Tuning a minibinder against a copper-zinc superoxide dismutase

The target is a Cu-Zn superoxide dismutase from Polyangium, or possibly one domain of it, from a family of enzymes that convert superoxide into oxygen and hydrogen peroxide. The site consists mostly of loops around a short helical stretch, with several methionines lying among charged residues. All structures and binding outcomes here come from computation, and none has been measured.

Target sequence: MAALAGCGDGGAQGGDTDGKQATADIAPSEGQNVTGKAVFVYEADGFTRLDLQLSGLPPGEHAVHIHEMPDCGMDGMSAMGHWNPTNEAHGKWGTAPFHRGDIGNVTADAAGKATLSLRTDLWTVGDGAATTDVVDHAFMVHADPDDFTTQPTGNAGARIGCGVIKLNP

Starting binder, 70 residues: QSLEARVLARVLERLGPEALDRGMMERLLREMGKFFRLIRGRPATEEEEEEIVRYFVTKFRREIERRRRQ

A model of the two together, with the target as the first chain:
């Protein structure tokens, strides 16, 4: 009878992260109008896709980063610095060294809308991995563009929008 | 000297110690205490410390100016 074998399988079910999604709902800092949504999708090939949609931005370039702490309090200051689990210098996405959260710039059109799509094997969603799991970090939108070189922030300026990256139900 | 004590000192230096009435001083201490309790035990770089200082200076400078226009 297979019933006793079933008892031996009563341990934790290993996470299947394929298709898992996490969302940051972006809310504006004081005096700002930035809103939007960052959706992270873990795909079957082991890559994570970010789909970002923003509204209410001043026209022009704005840095976007993932910050360490899952707390947008104090107009995003509670998120502290960039998510940097591998202890690297700030940089340009795709050219080491760069922070795990060093996404780069988005461009807002005259209507204040911006979008970004990015795929990478450097992120996971909801697996609890310290160096790759985007869940329980903060998505940050900055006033100024990332210059890709100034340490440790890219000279991105004020935090104008923030949302905590939460696993979708 | 703790990070909170350094930040408070730098904020007060930039605002001017006479710029805050008692109520605004109490508000500053309360807001800083809340923030630093959230990040207790986490080190800050010099640049992060400066960013925190600028945040509090900017916020409270705006409130001082608002009250002076009343």
């Amino acid at each position: 009878m297979a019933a006793l074998a079933g008892c031996g399988d009563g341990g934790a079910q290993g996470g299947d992260t394929d298709g898992k999604q996490a969302t940051a709902d972006i809310a504006p800092s004081e005096g700002q109008n930035v809103t939007g949504k960052a959706v992270f999708v873990y795909e079957a090939d082991g890559f994570t896709r970010l789909d970002l949609q923003l509204s209410g931005l001043p026209p022009g370039e704005h840095a976007v980063h993932i910050h360490e702490m899952p707390d947008c309090g104090m107009d995003g200051m509670s998120a502290m610095g960039h998510w940097n689990p591998t202890n690297e210098a700030h940089g340009k996405w795709g050219t080491a060294p760069f922070h795990r959260g060093d996404i780069g710039n988005v461009t807002a059109d005259a209507a204040g809308k911006a979008t970004l799509s990015l795929r990478t094997d450097l992120w996971t969603v909801g697996d609890g991995a310290a160096t790759t799991d985007v869940v329980d970090h903060a998505f940050m939108v900055h006033a100024d563009p990332d210059d890709f070189t100034t340490q440790p922030t890219g000279n991105a300026g004020a935090r104008i929008g923030c949302g905590v990256i939460k696993l979708n139900p | 000297q703790s990070l909170e004590a350094r930040v408070l000192a730098r904020v007060l230096e930039r605002l001017g110690p006479e710029a805050l009435d008692r109520g605004m001083m109490e508000r500053l201490l309360r807001e800083m205490g809340k923030f630093f309790r959230l990040i207790r035990g986490r080190p800050a770089t010099e640049e992060e410390e400066e960013e925190i200082v600028r945040y509090f200076v900017t916020k409270f400078r705006r409130e001082i100016e608002r009250r002076r226009r009343q």

At the start, the binder's second helix places Phe35, Ile39 and Arg42 against a target surface formed by Met69, Met74, Met77, Ser78 and Met80. In the following binder loop, Glu47 touches target Pro152 and Glu48 reaches target Gly81. The third helix brings Glu51, Tyr55 and Phe56 to the target's Met74, Asp75, Met77 and Arg159. Each mutant is made from the running best and compared with it, and mutations always refer to the binder.

The first mutation, E48D, is predicted to strengthen binding. Glu48 hydrogen-bonds to the backbone of target Gly81, whereas the shorter Asp48 rests against target Met80. Elsewhere, binder Arg42 gains a salt bridge with target Asp71 and a hydrogen bond to the backbone of target Ser78, and binder Ile39 now touches that serine too. Shortening the acid may let the second helix settle more closely. This mutant becomes the running best.

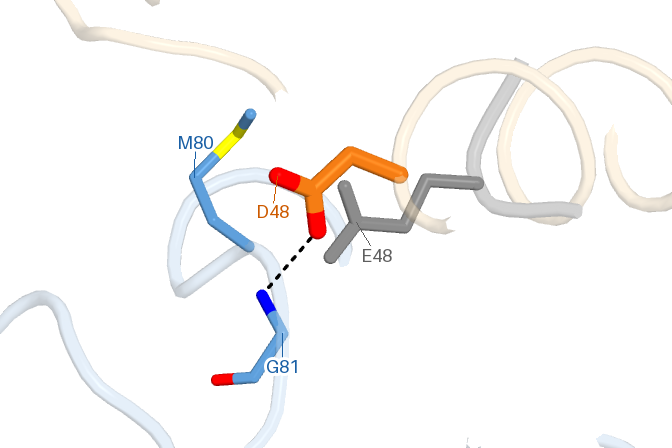
E48D near target Met80 and Gly81, with the old side chain in gray, the new one in orange and target residues in blue. These views use one predicted model apiece and draw its polar contacts as dashes; the discussion ignores those that don't recur across predictions.

With E47Q, predicted binding is essentially unchanged. Glutamate and glutamine at this loop position both lie against target Pro152, a contact that seems to need no charge. Glu47 stays.

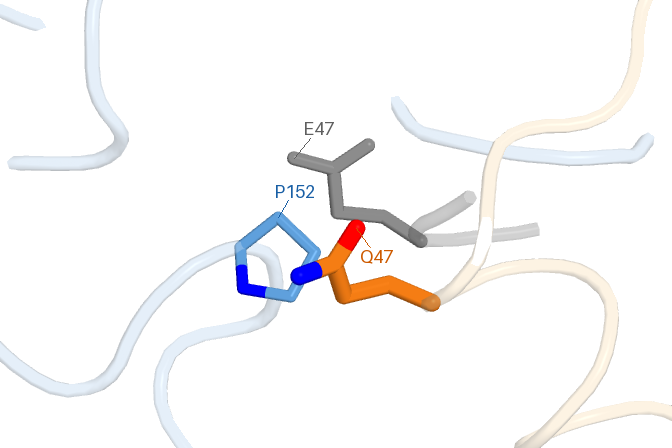
E47Q beside target Pro152.

R42P is predicted to impair binding. Arg42, in the second helix, leans on target Met69 while bonding to Asp71 and the Ser78 backbone. Proline can make neither polar interaction and tends to disrupt helices, which may explain why the mutant has no reliable placement on the target. It is dropped.

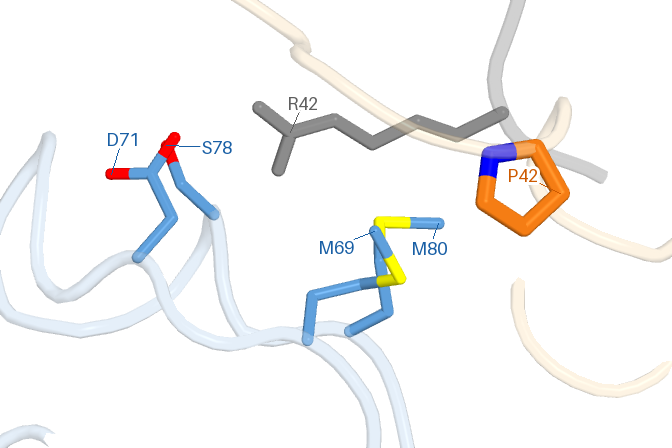
R42P laid onto the earlier design's pose, with target Met69, Asp71, Ser78 and Met80.

The double mutant L38I/R42E underperforms badly in silico, and its binding mode is uncertain. Leu38, also in the second helix, only grazes target Met74 and Ser78, while Glu42 would put a negative charge where arginine pairs with target Asp71. Repulsion is a plausible cause, although the isoleucine may contribute. Neither mutation is kept.

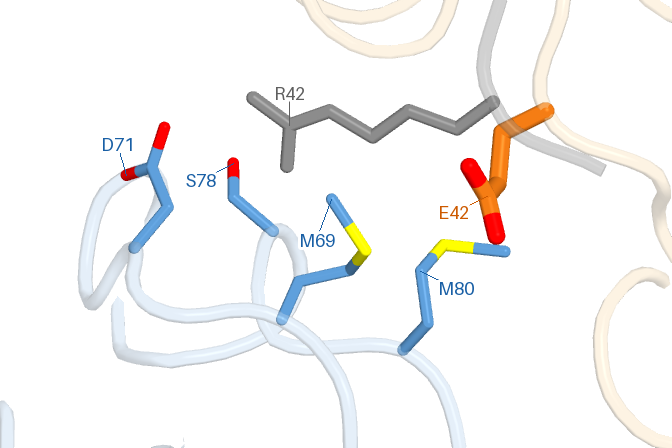
R42E with target Met69, Asp71, Ser78 and Met80.

F35N/E51Q is predicted to weaken binding sharply. In the running best, Phe35 sits against target Met74 and Met77, and Glu51 touches Met77 while forming a salt bridge with target Arg159. The mutant gives up both a hydrophobic ring and a charge, and no dependable complex emerges. Either loss could be responsible, and the pair is discarded.

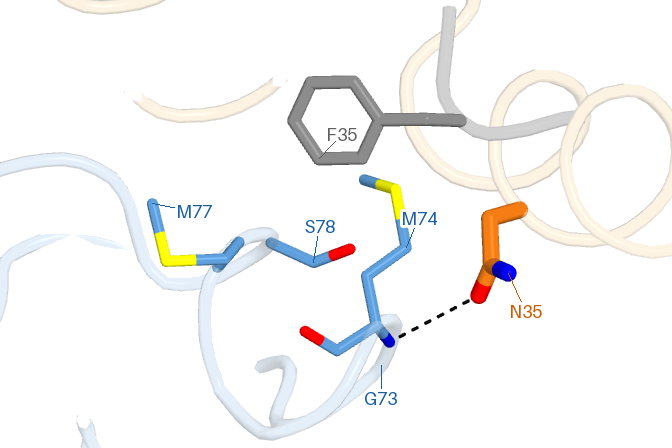
F35N with target Gly73, Met74, Met77 and Ser78.

For I39L, predicted binding is reduced. Ile39 fits against target Ser78 and Met80, but the leucine version cannot be placed with confidence. The two side chains match in size and differ in where they branch, so shape probably matters here as well as hydrophobicity. Ile39 remains.

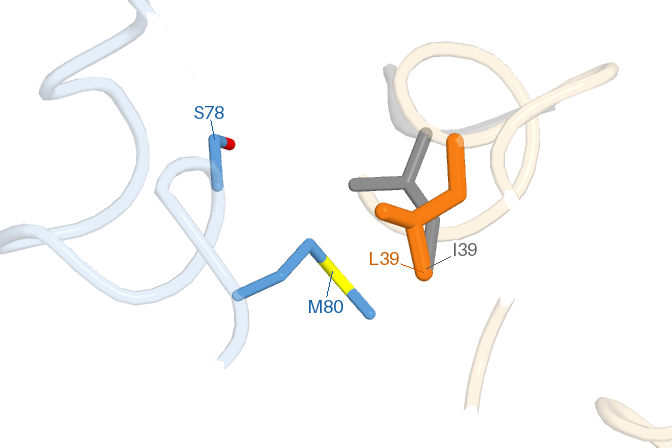
I39L next to target Ser78 and Met80.

K59R leaves predicted binding about where it was. Lys59, in the third helix, scarcely reaches target Glu30, whereas arginine forms salt bridges with both Glu30 and Asp75. The new contacts bring no clear benefit, perhaps because exposed charges already interact well with water. The running best keeps its lysine.

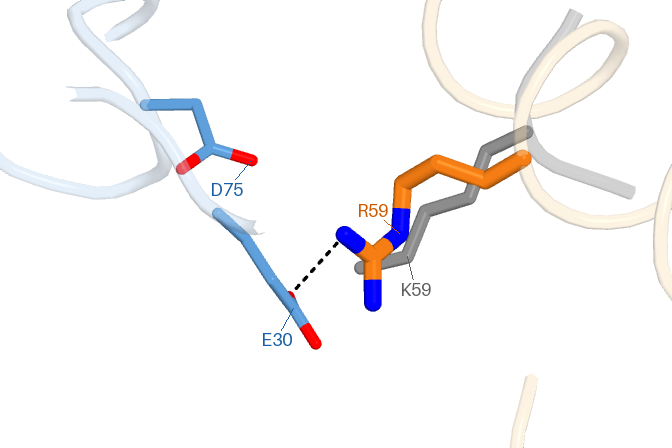
K59R with target Glu30 and Asp75.

A44F underperforms in silico. Ala44, in the binder loop, just brushes target Met80, and with phenylalanine the binder's position becomes uncertain. Aromatic rings often pair well with methionine, but this spot may lack room for one. Alanine is retained.

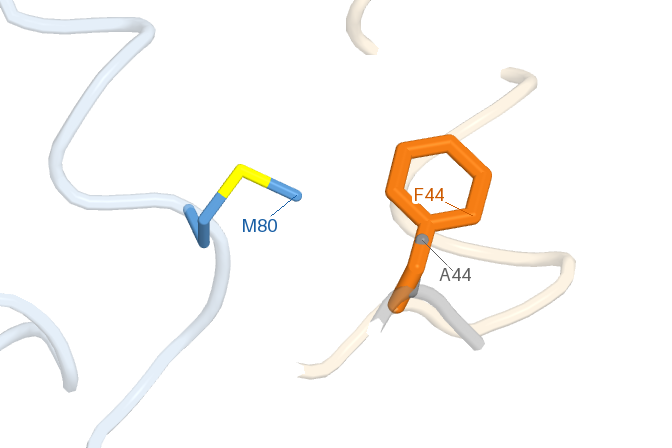
A44F beside target Met80.

Predicted binding falls steeply with R42I/K59P, which yields no trustworthy pose. Isoleucine cannot reproduce the bonds from Arg42 to target Asp71 and Ser78. Lys59 has little target contact to lose, but a proline there could distort the third helix. The two effects cannot be separated, and both mutations are set aside.

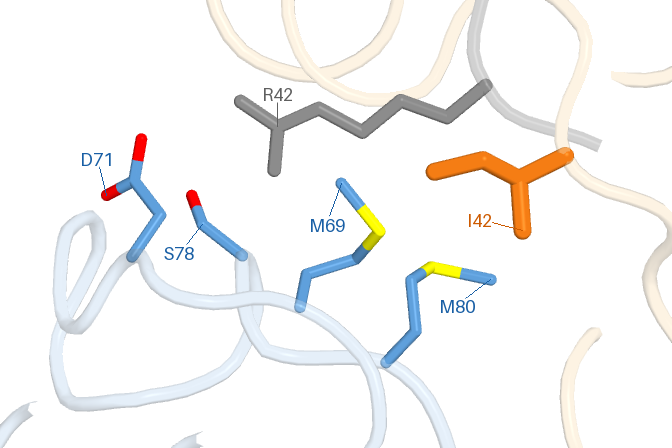
R42I with target Met69, Asp71, Ser78 and Met80.

E51M is predicted to impair binding severely. Methionine could in principle lie against target Met77 as Glu51 does, but it cannot form the salt bridge with target Arg159, and the mutant finds no convincing fit. This single mutation suggests that the charge pair is an anchor, and its loss may also account for F35N/E51Q. Glu51 is kept.

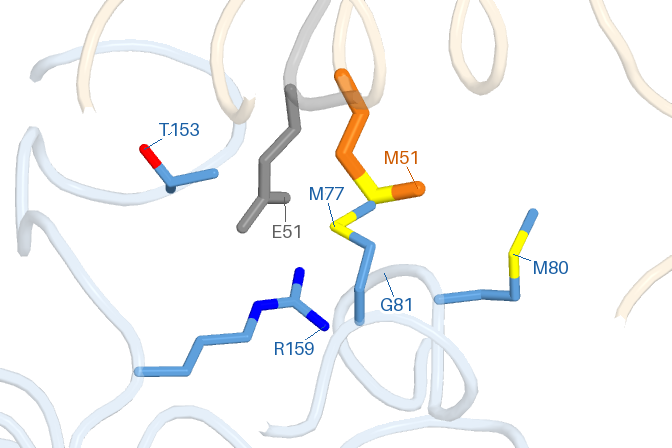
E51M with target Met77, Met80, Gly81, Thr153 and Arg159.

R27F outperforms the running best in silico. Neither arginine nor phenylalanine at this position in the second helix makes lasting contact with the target, so the contacts do not explain the gain. An effect on the binder's own fold is possible. The running best now carries E48D/R27F.

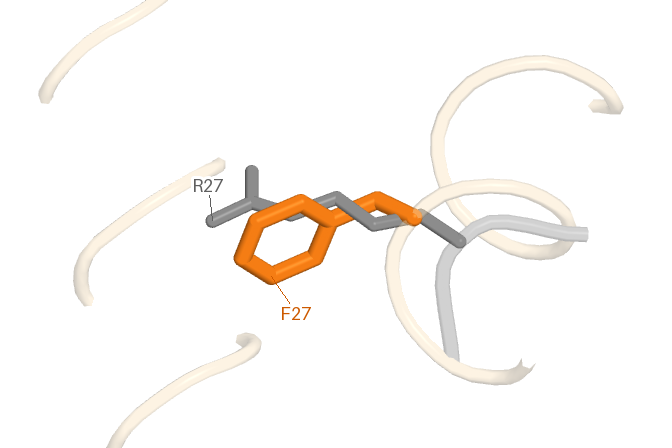
R27F, with no target residue close enough to be drawn.

Q1M/F35Y is predicted to weaken binding greatly, and the complex is poorly defined. Gln1, at the binder's tip, has no steady contact with the target, while tyrosine adds a hydroxyl to the ring that meets target Met74 and Met77. A polar group may be unwelcome among those methionines, though Q1M cannot be ruled out as a cause. Neither is carried forward.

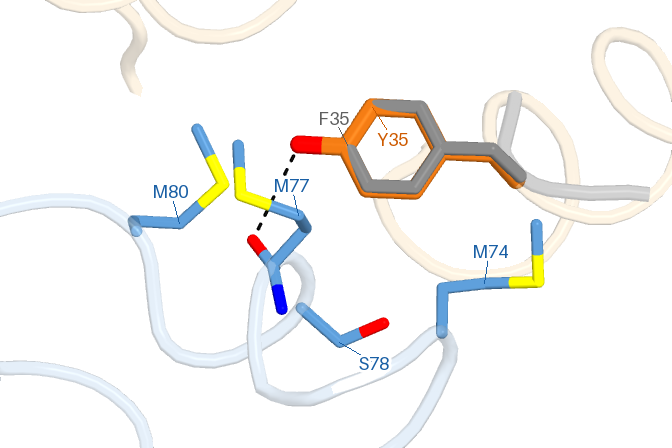
F35Y with target Met74, Met77, Ser78 and Met80.

With F35L/E51Y, predicted binding is much reduced, again without a credible pose. Leucine offers target Met74 and Met77 less surface than phenylalanine does, and tyrosine removes the charge facing target Arg159. Given E51M, the change at position 51 could be enough, so the effect of leucine remains open. The running best stands.

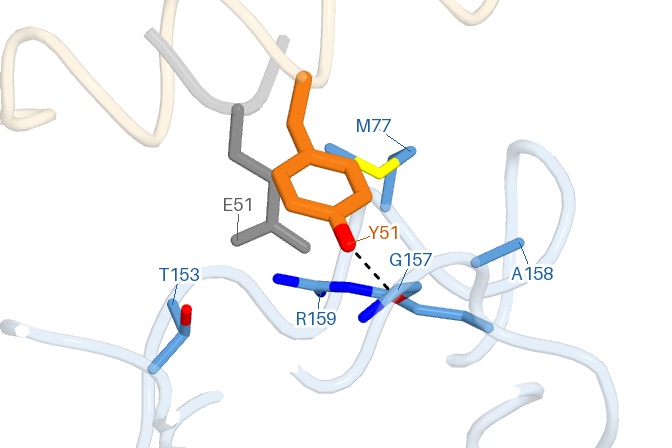
E51Y with target Met77, Thr153, Gly157, Ala158 and Arg159.

L38F underperforms by a wide margin in silico. In the current running best, Leu38 nestles against target Gly73 and Ser78, and the phenylalanine mutant has no well-defined position. A rigid ring probably fits poorly so close to the target backbone. Leucine stays.

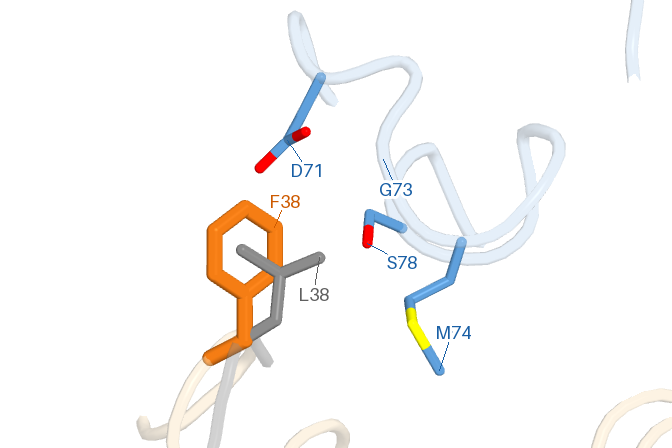
L38F with target Asp71, Gly73, Met74 and Ser78.

G41E/P43R is predicted to improve binding substantially. Gly41 ends the second helix without steady target contact, and Pro43 in the loop only skims target Met80. Neither new side chain holds on to the target, but the pose shifts. Binder Leu38 and Ala44 now press on Met80, and binder Glu46 hydrogen-bonds to target Asn84. In exchange, binder Glu47 leaves target Pro152, and binder Tyr55 loses its hydrogen bond and packing with target Asp75. Glycine and proline both have unusual backbone preferences, so replacing them may reshape the turn, though neither mutation can be credited alone. Both join the running best.

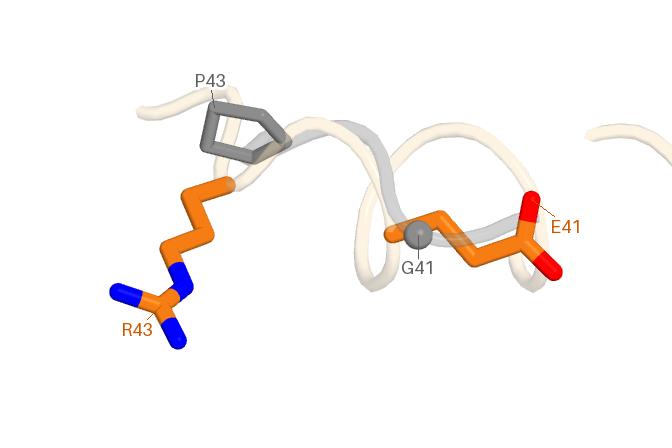
G41E/P43R, with no target residue close enough to be drawn.

R42K/E47R is predicted to weaken binding. Lys42 keeps the salt bridge with target Asp71 and still touches Met69 and Met80, but lacks arginine's hydrogen bond to the Ser78 backbone. Glu47, which now lies on target Met80 and hydrogen-bonds to the Gly81 backbone, becomes an arginine that only grazes target Pro152. Binder Leu38 also loses Ser78 and Met80, while binder Glu46 picks up Pro152. Either lost hydrogen bond could matter, and the mutant is not kept.

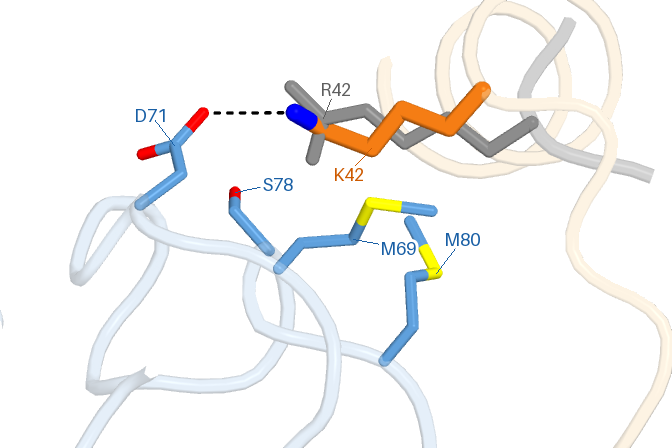
R42K with target Met69, Asp71, Ser78 and Met80.

The best design overall carries R27F/G41E/P43R/E48D. It has a confidently modelled interface and far outperforms the starting binder in silico.

Final sequence: QSLEARVLARVLERLGPEALDRGMMEFLLREMGKFFRLIRERRATEEDEEEIVRYFVTKFRREIERRRRQ

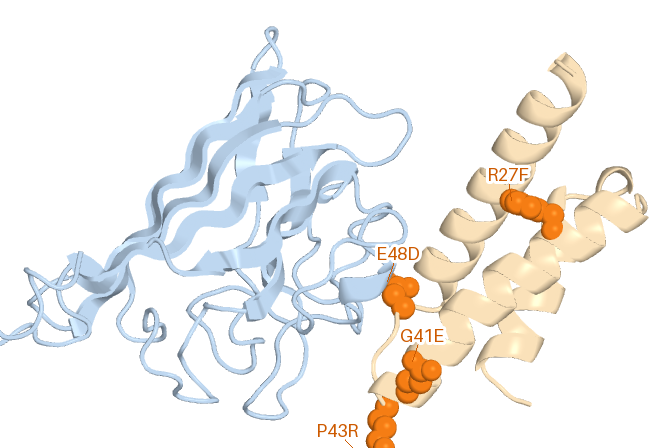
The final complex, with the target in pale blue, the binder in pale orange and the side chains that differ from the start as orange spheres.

The predictions favor a binder that covers the target's methionines with closely fitting hydrophobic side chains. Binder Phe35 spans target Met74, Met77 and Met80, with Tyr55 sharing the first two and Leu38, Ile39 and Ala44 gathering around Met80. They also favor charged anchors beside this patch: binder Arg42 for target Asp71 and the Ser78 backbone, and binder Glu51 for target Arg159.

In the binder loop, the favored design uses acidic side chains as hydrogen-bond partners, with Glu46 reaching target Asn84, Glu47 the Gly81 backbone and the shorter Asp48 reaching Thr153. At the edge, binder Arg62 bonds to the backbone of target Glu30. Positions without steady target contact deserve attention too, since the predictions prefer Phe27 and the Glu41/Arg43 pair.

The changes to avoid, by these predictions, are replacing either charged anchor, putting bulky rings at binder positions 38 or 44, and swapping Ile39 for leucine. Phe35 is safest left alone, although it is only ever changed alongside another residue. Extra salt bridges from position 59 offer no clear predicted gain.